Interviewer: What chemical problem does this site on the abasic site processing protein from Gammaproteobacteria pose?

Designer: It consists mostly of loops, where tryptophan, isoleucines and proline lie among several lysines. A binder has to cover nonpolar surface while accommodating positive charges and polar backbone groups.

Interviewer: The target sequence is: MCGRLNIMGDPLMQWINDYFGMSFNADTNTDLRPTQQVATISRMDESLSQLDLAWGIKPAWSKKLIINAQAETAASKKTFKNAFAMHRCLVPCTGWYEWKDEGGVRKQQYSFTHAEGHPFLMAGIWFTGDDTSQLVTLTTHPNQKCLEIHKRMPVFILPSDADTWFSSPSELVQPLMTAIDSELIQIERC

The starting design, a 65-residue minibinder, is: KKYRLSDEEFKRVAARFLGFDSENPDEMYEQYEKFAKEMGDDPAEFFELFLDDDEDEEEFKRLVQ

A model of the two together, with the target as the first chain:
């Protein structure tokens, strides 16, 4: 499950401001978890703006959340298809974490960061809520490097593909939702 | 389907997994079913969205056994 993010606020805000020419504010949180607020980029009326979203759909009757959607079916699955068509967003993050059972008392933590030293742009969709709107992040089949740790990985959109991600019909963004190249990811055993 | 359960078995297992009190399985399933339909999904398929990784699937399998 791709459900823990690393946000190094100042470098990440500076990179987003420089690359997209937009005001973006994110506090440092090296352990961002489901239910917490997540700073995202969305396209509103022909311009990019920040949208702060609660991570996950949590029905009041459930202790479990829906935090991910599989990119392979998000465009057609009834739960996700309308949000995928109309409410795509990007989550800037410094990295993410996964835990692997290696036979110890506790699962082994792995930290994933961008090999080029800038943020990832994690693909997401959002849902209108009463008090706050909710984020569901997209996952895909992992590249070979990430497959050694976990069976799924986040969908990352390359910065050069962001306009296509925001502006194109669902069927034209499907090719963007495969695993990014292993060479773009640095993995550290923690 | 992936799991061969009667409707009653499914309601009990779903209640445990989602954190519901076993004393209210019919009310819980009604709320779950209503929510799944409001999201535009079949209740049977919708439950799989809560089984997002191997850990959740293993937890669910233990509950059905």

What is the evidence for each substitution in the binder?

Designer: All structures and outcomes here are computed predictions, untested by experiment. Each round is compared with the reference, meaning the best design so far.

Interviewer: What happens to binding in the Asp53→Thr variant?

Designer: It likely goes up, and this becomes the reference. Both side chains at this loop position rest against the target's Met1. Elsewhere, binder Glu59 gains a salt bridge to target Lys63, while packing against target Pro59 and Lys151 is reduced. The local contact doesn't explain the gain.

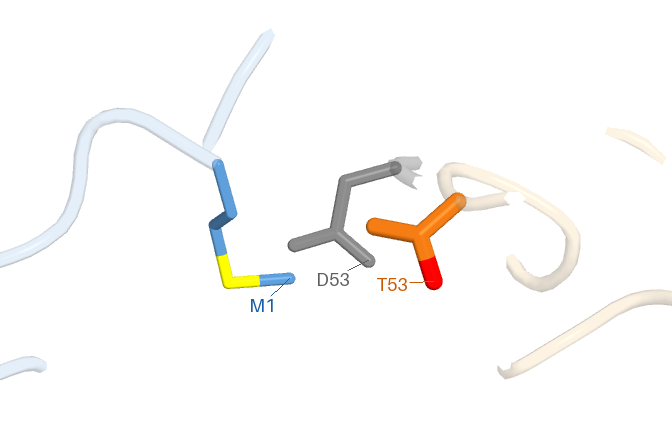
Asp53→Thr beside target Met1, with the old side chain gray, the new one orange and the target's residues blue. Throughout, dashed lines are the polar contacts of just the one model drawn; a bond that most other predictions lack is treated as absent in the text.

Interviewer: Say whether Phe35→Asp raises binding.

Designer: It doesn't; predicted binding falls sharply. In helix 2, Phe35 lies against the target's Ile57, Pro59 and Trp61, and the variant has no reliable placement. A small, charged carboxylate is presumably a poor replacement for a ring covering nonpolar surface.

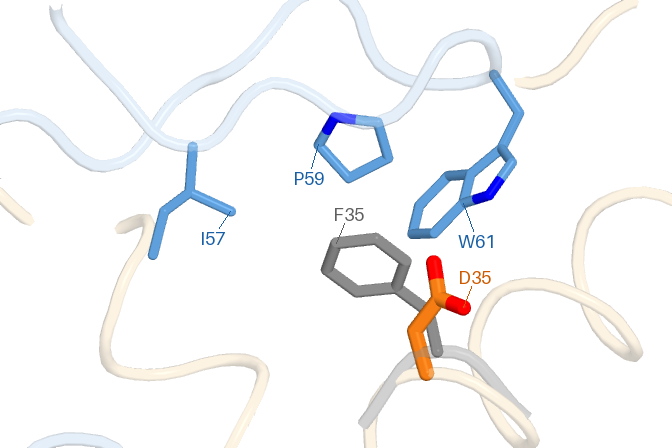
Phe35→Asp laid onto the reference pose, with target Ile57, Pro59 and Trp61.

Interviewer: For binding to the target, is Asp54→Trp an upgrade or a downgrade?

Designer: A large predicted downgrade. Asp54, in helix 4, forms a salt bridge with target Lys151. With tryptophan the binder's position becomes uncertain, which could reflect the lost charge pair, the added bulk or both.

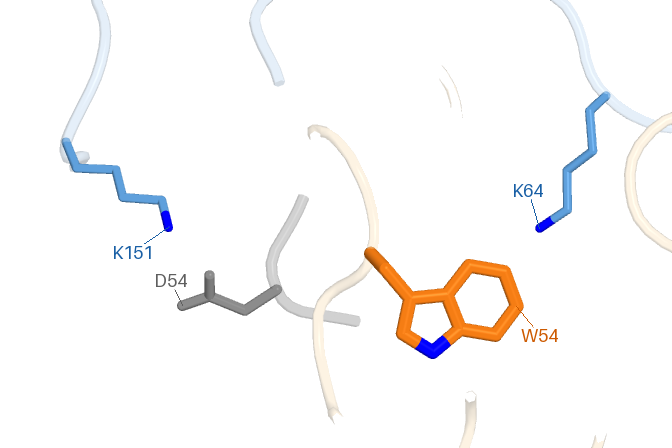
Asp54→Trp overlaid on the reference pose near target Lys64 and Lys151.

Interviewer: What happens with Met39→Phe?

Designer: Binding likely drops a long way. Met39, in helix 2, touches target Phe127, and no dependable complex emerges after the substitution. Both side chains are nonpolar, so I suspect shape: flexible methionine may fit where a rigid ring cannot.

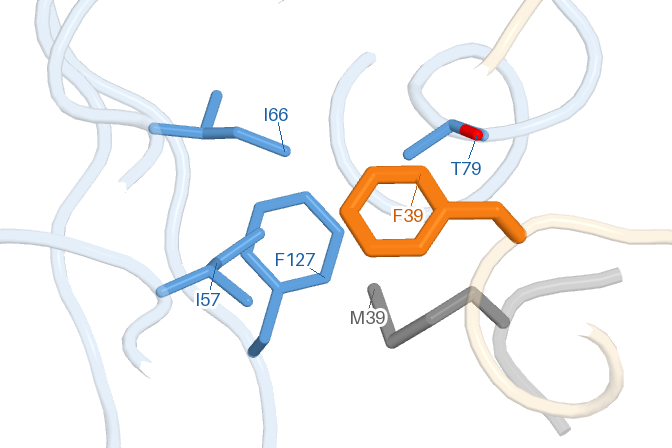
Met39→Phe laid onto the reference pose among target Ile57, Ile66, Thr79 and Phe127.

Interviewer: Does Glu59→Gln raise binding?

Designer: No, it is predicted to lower it. From helix 4, Glu59 pairs with both Lys63 and Lys64 of the target, whereas glutamine makes only a hydrogen bond to Lys64. Since the side chains are similar in size, the missing charge is the probable cause.

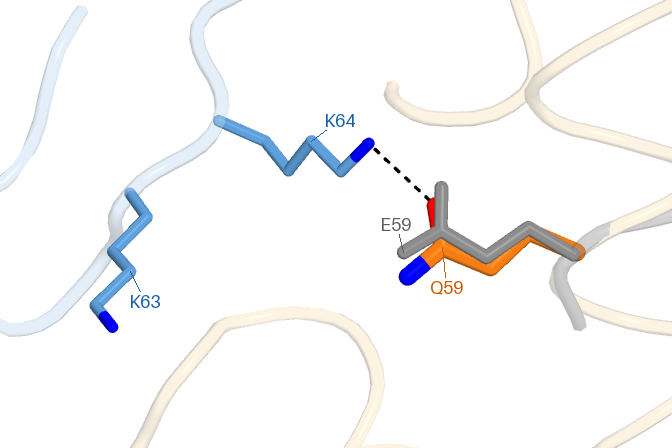
Glu59→Gln with target Lys63 and Lys64.

Interviewer: Is Asp41→Leu an upgrade or a downgrade?

Designer: A downgrade, as modelled. This loop aspartate sits against target Lys78 and hydrogen-bonds to Thr79, including its backbone. Leucine only grazes Thr79, and the binder shifts, gaining contacts with target Trp61 and Ser62 while its Thr53 leaves target Met1. The hydrogen bonds may hold this edge in place.

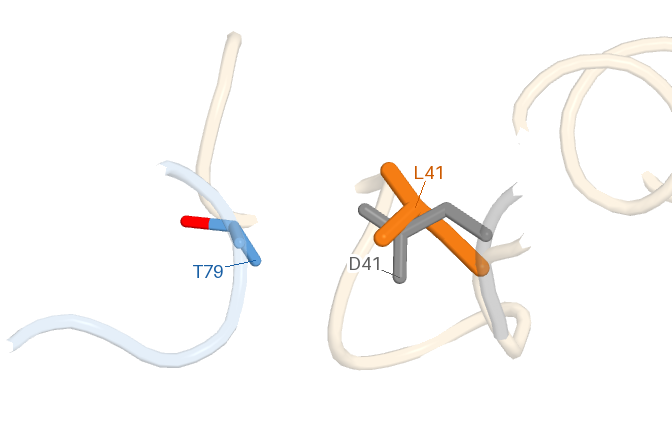
Asp41→Leu near target Thr79, with the old binder laid onto the new pose.

Interviewer: What does Glu59→Trp do to binding?

Designer: It likely lowers it steeply. Tryptophan cannot form glutamate's salt bridges to target Lys63 and Lys64, and the variant can't be placed with confidence. Like glutamine it removes the charge, and its bulk may account for the heavier penalty.

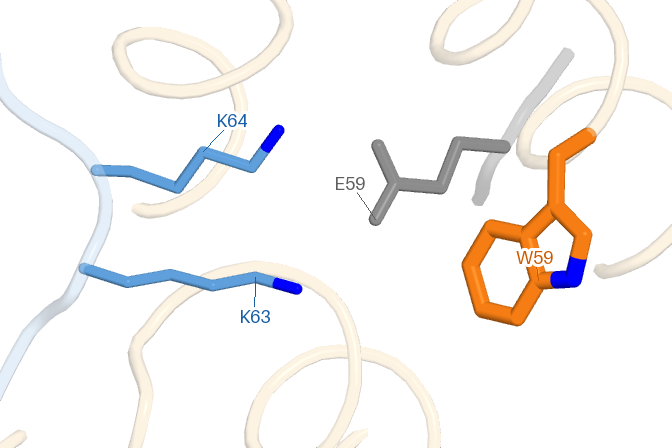
Glu59→Trp overlaid on the reference pose beside target Lys63 and Lys64.

Interviewer: Say whether Arg4→Asn improves binding.

Designer: It doesn't; computed binding goes down. Neither residue at this loop position keeps a consistent contact with the target, so the interface offers no explanation.

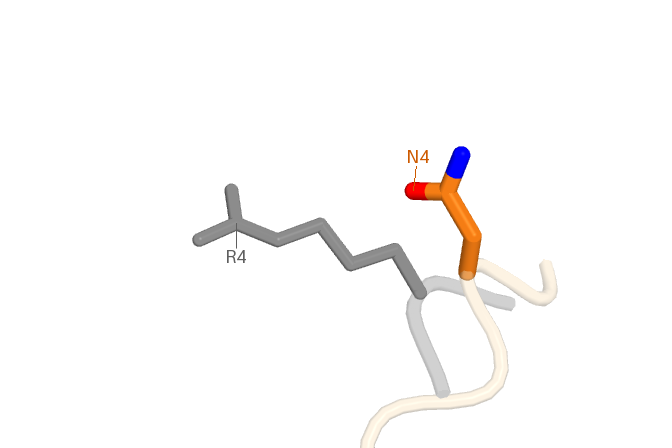
Arg4→Asn, with no target residue near enough to be drawn.

Interviewer: Are Met28→Gln and Asp52→Gln together an upgrade or a downgrade?

Designer: A large predicted upgrade, and both join Thr53 in the reference. In helix 2, Met28 hardly reaches target Trp61, whereas Gln28 settles against it. Loop residue Asp52 only brushes target Met1 and Asn68, but Gln52 lies on target Ile66 and hydrogen-bonds to the backbone of Ile67 and Asn68. Binder Met39 also picks up target Thr79. Glutamine is longer than aspartate and can donate hydrogen bonds as well as accept them, which plausibly suits exposed backbone. Still, this round can't divide the credit between the substitutions.

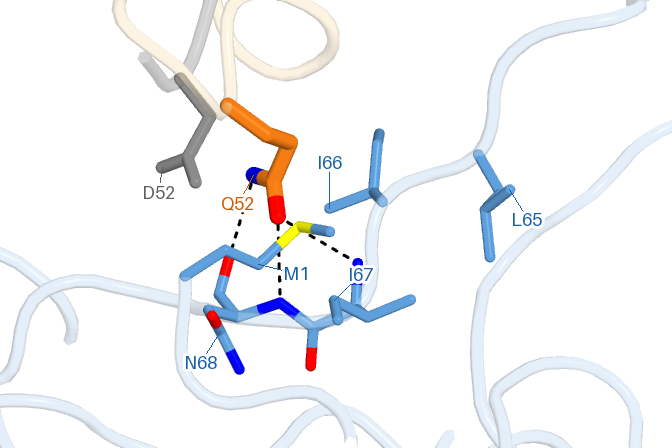
Asp52→Gln with target Met1, Leu65, Ile66, Ile67 and Asn68.

Interviewer: What happens to binding with Leu49→Phe?

Designer: It likely falls substantially. Leu49, in helix 3, nestles against target Ile66, Thr79 and Phe80. Phenylalanine keeps Phe80 and reaches target Lys77, but gives up the other two. The larger, flat ring apparently can't sit where leucine does.

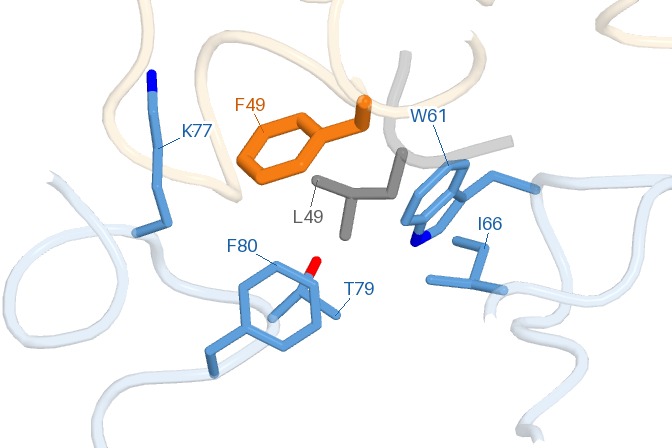
Leu49→Phe among target Trp61, Ile66, Lys77, Thr79 and Phe80.

Interviewer: Does Leu18→Lys with Gln52→Tyr raise binding?

Designer: No, expected binding is far lower, with no trustworthy pose. Leu18, in helix 1, touches target Ser62 and Lys64, and its backbone hydrogen-bonds to that of Lys63. Lysine would bring positive charge near those lysines, while tyrosine removes the amide that binds the backbone of target Ile67 and Asn68. Either could be responsible.

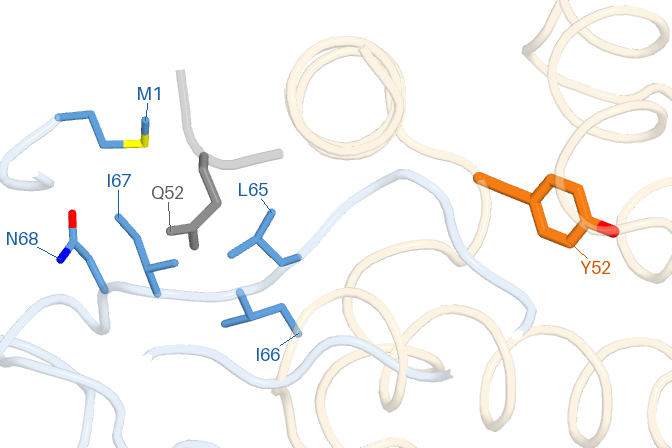
Gln52→Tyr laid onto the reference pose near target Ile66, Ile67 and Asn68.

Interviewer: Is Phe17→Trp with Leu18→Thr an upgrade or a downgrade?

Designer: A severe downgrade in the prediction. Both original helix 1 residues lean on target Lys64, and the variant's placement is unresolved. A larger ring beside a smaller, more polar residue may spoil the fit to that loop, though their effects can't be separated.

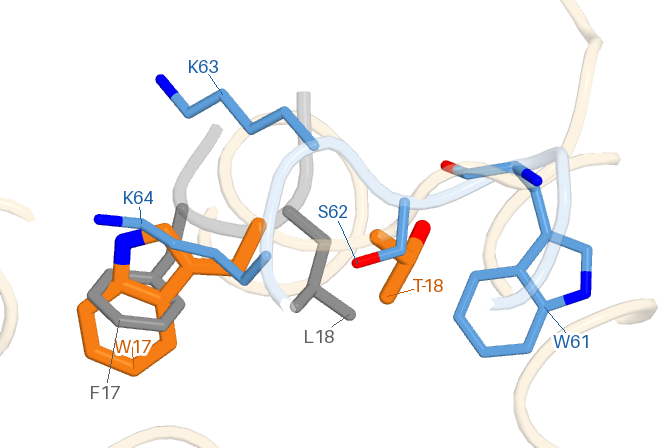
Phe17→Trp and Leu18→Thr overlaid on the reference pose, with target Trp61, Ser62, Lys63 and Lys64.

Interviewer: What happens with Gln52→Ile alone?

Designer: Binding likely drops sharply, and no convincing complex remains. Isoleucine might still cover target Ile66, but its side chain can't hydrogen-bond to the backbone of Ile67 and Asn68. That suggests glutamine's amide and reach matter in their own right.

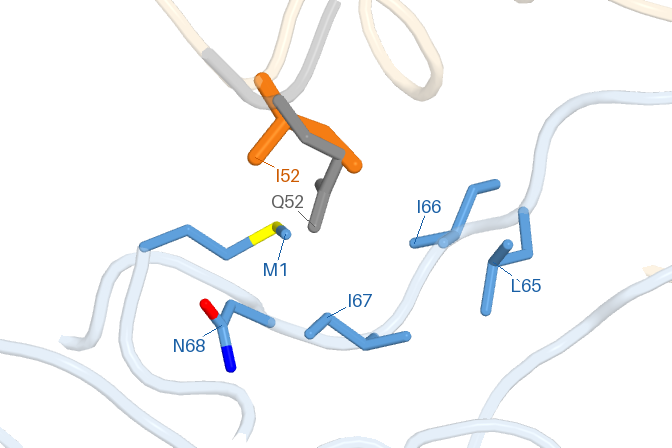
Gln52→Ile laid onto the reference pose beside target Ile66, Ile67 and Asn68.

Interviewer: Say whether Leu18→Ile plus Phe20→Ile raises binding.

Designer: It doesn't; modelled binding is much weaker. Loop position 20 still touches target Trp61. Ile18 contacts target Trp61 and Lys64, but its backbone hydrogen bond goes to Ser62 in place of Lys63, and binder Gln28 loses Trp61. Staying hydrophobic seems insufficient when the shapes change, although neither substitution is tested alone.

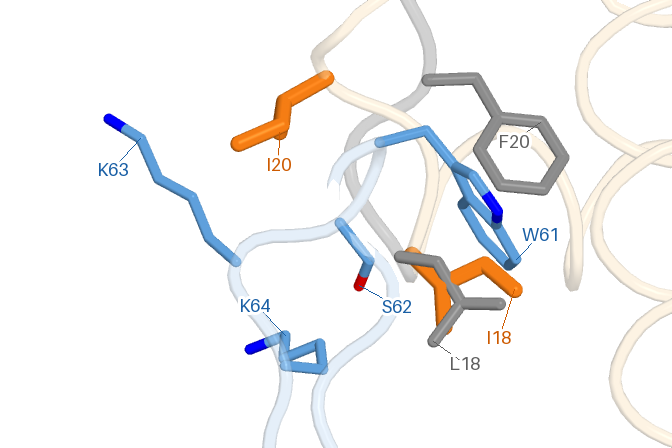
Leu18→Ile and Phe20→Ile with target Trp61, Ser62, Lys63 and Lys64.

Interviewer: Is Tyr32→Met with Phe35→Asp an upgrade or a downgrade?

Designer: A large computed downgrade. In helix 2, Met32 keeps tyrosine's contact with target Trp61. Asp35 touches and hydrogen-bonds to Trp61 but lacks phenylalanine's contacts with target Ile57 and Pro59. Binder Leu18, Phe46 and Phe50 gain Trp61, with Phe46 leaving target Ile66. Phe35→Asp fares badly alone, so this says little about methionine.

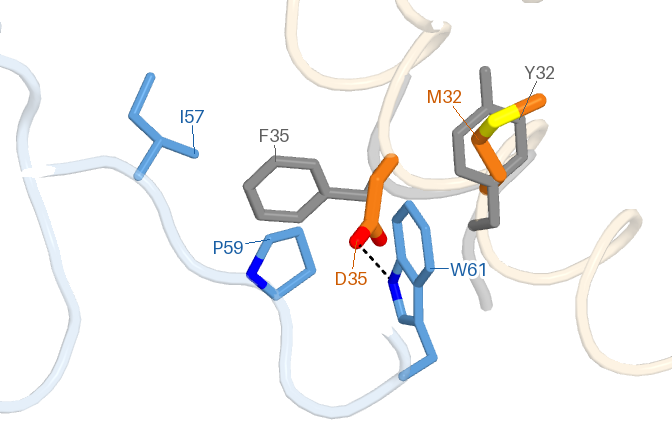
Tyr32→Met and Phe35→Asp with target Ile57, Pro59 and Trp61.

Interviewer: What does Phe46→Tyr do to binding?

Designer: It likely reduces it greatly. Phe46, in helix 3, rests on target Ile66 and Thr79, whereas tyrosine meets Trp61 in a shifted pose. Binder Gln52 gains packing with target Ile67, but helix 2 loses contacts with target Ile57, Pro59 and Phe127. Perhaps the original niche can't accommodate the added hydroxyl.

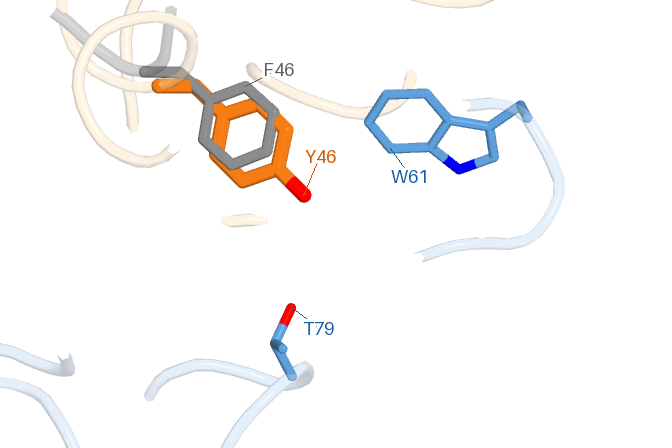
Phe46→Tyr near target Trp61 and Thr79, with the old binder laid onto the new pose.

Interviewer: Does Tyr32→Phe raise binding?

Designer: It does in the prediction, and the variant becomes the reference. Both rings lie against target Trp61, so the contacts don't reveal why. One possibility is that phenylalanine keeps the aromatic packing without the cost of partly burying a hydroxyl.

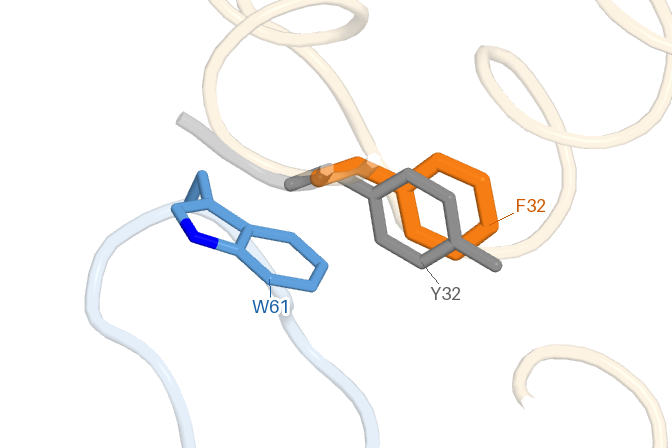
Tyr32→Phe beside target Trp61.

Interviewer: Is Arg16→Gly with Phe35→Asp an upgrade or a downgrade?

Designer: A predicted downgrade. Position 16, in helix 1, only skims target Lys63 either way. Asp35 again touches and hydrogen-bonds to target Trp61 while giving up Ile57 and Pro59. Binder Phe46 trades target Ile66 for Trp61, and the binder also loses its contact with target Phe127 and its hydrogen bond to the Thr79 backbone. Losing the ring probably contributes, but glycine's share is unknown.

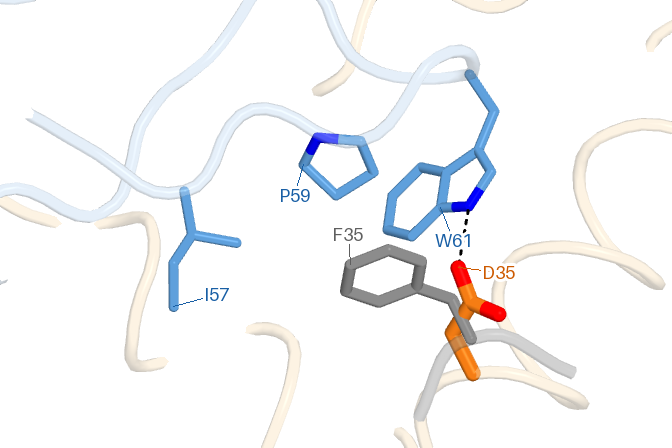
Phe35→Asp with target Ile57, Pro59 and Trp61.

Interviewer: Which design comes out best overall?

Designer: The one carrying Met28→Gln, Tyr32→Phe, Asp52→Gln and Asp53→Thr. It is predicted to bind far better than the start, with a confidently modelled interface.

Its sequence is: KKYRLSDEEFKRVAARFLGFDSENPDEQYEQFEKFAKEMGDDPAEFFELFLQTDEDEEEFKRLVQ

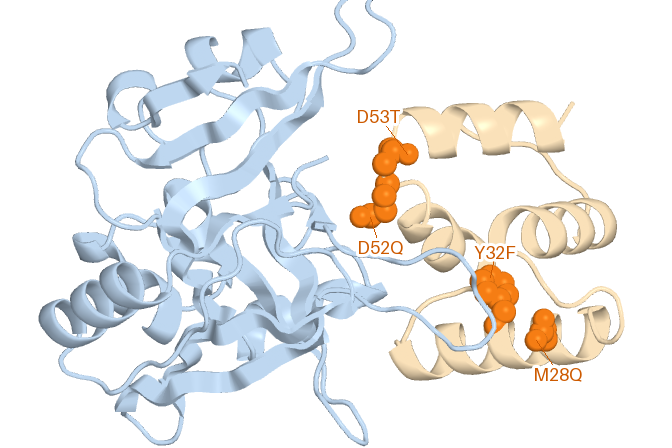
The final complex, with the target pale blue, the binder pale orange and the side chains that differ from the start as orange spheres.

Interviewer: What does this target want from a binder?

Designer: The predictions favor a closely fitted nonpolar core. Binder Phe35 covers target Ile57, Pro59 and Trp61, while binder Leu18, Phe20, Gln28 and Phe32 also surround that tryptophan, with phenylalanine preferred to tyrosine at 32. Binder Phe46, Leu49 and Phe50 gather on target Ile66, and a flexible Met39 reaches target Phe127.

Around the core, they favor specific polar partners: glutamine at binder position 52 for the backbone of target Ile67 and Asn68, aspartate at 41 for target Thr79, and acids at 54 and 59 for target Lys151 and Lys64. Acid isn't preferred everywhere, since threonine does better than aspartate at 53.

They argue against aspartate at 35, phenylalanine at 39 or 49, a ring hydroxyl at 46, and hydrophobic replacements at 41, 52, 54 or 59. They also favor keeping Arg4, for unclear reasons, and more tentatively Leu18, whose replacements all come paired with another substitution.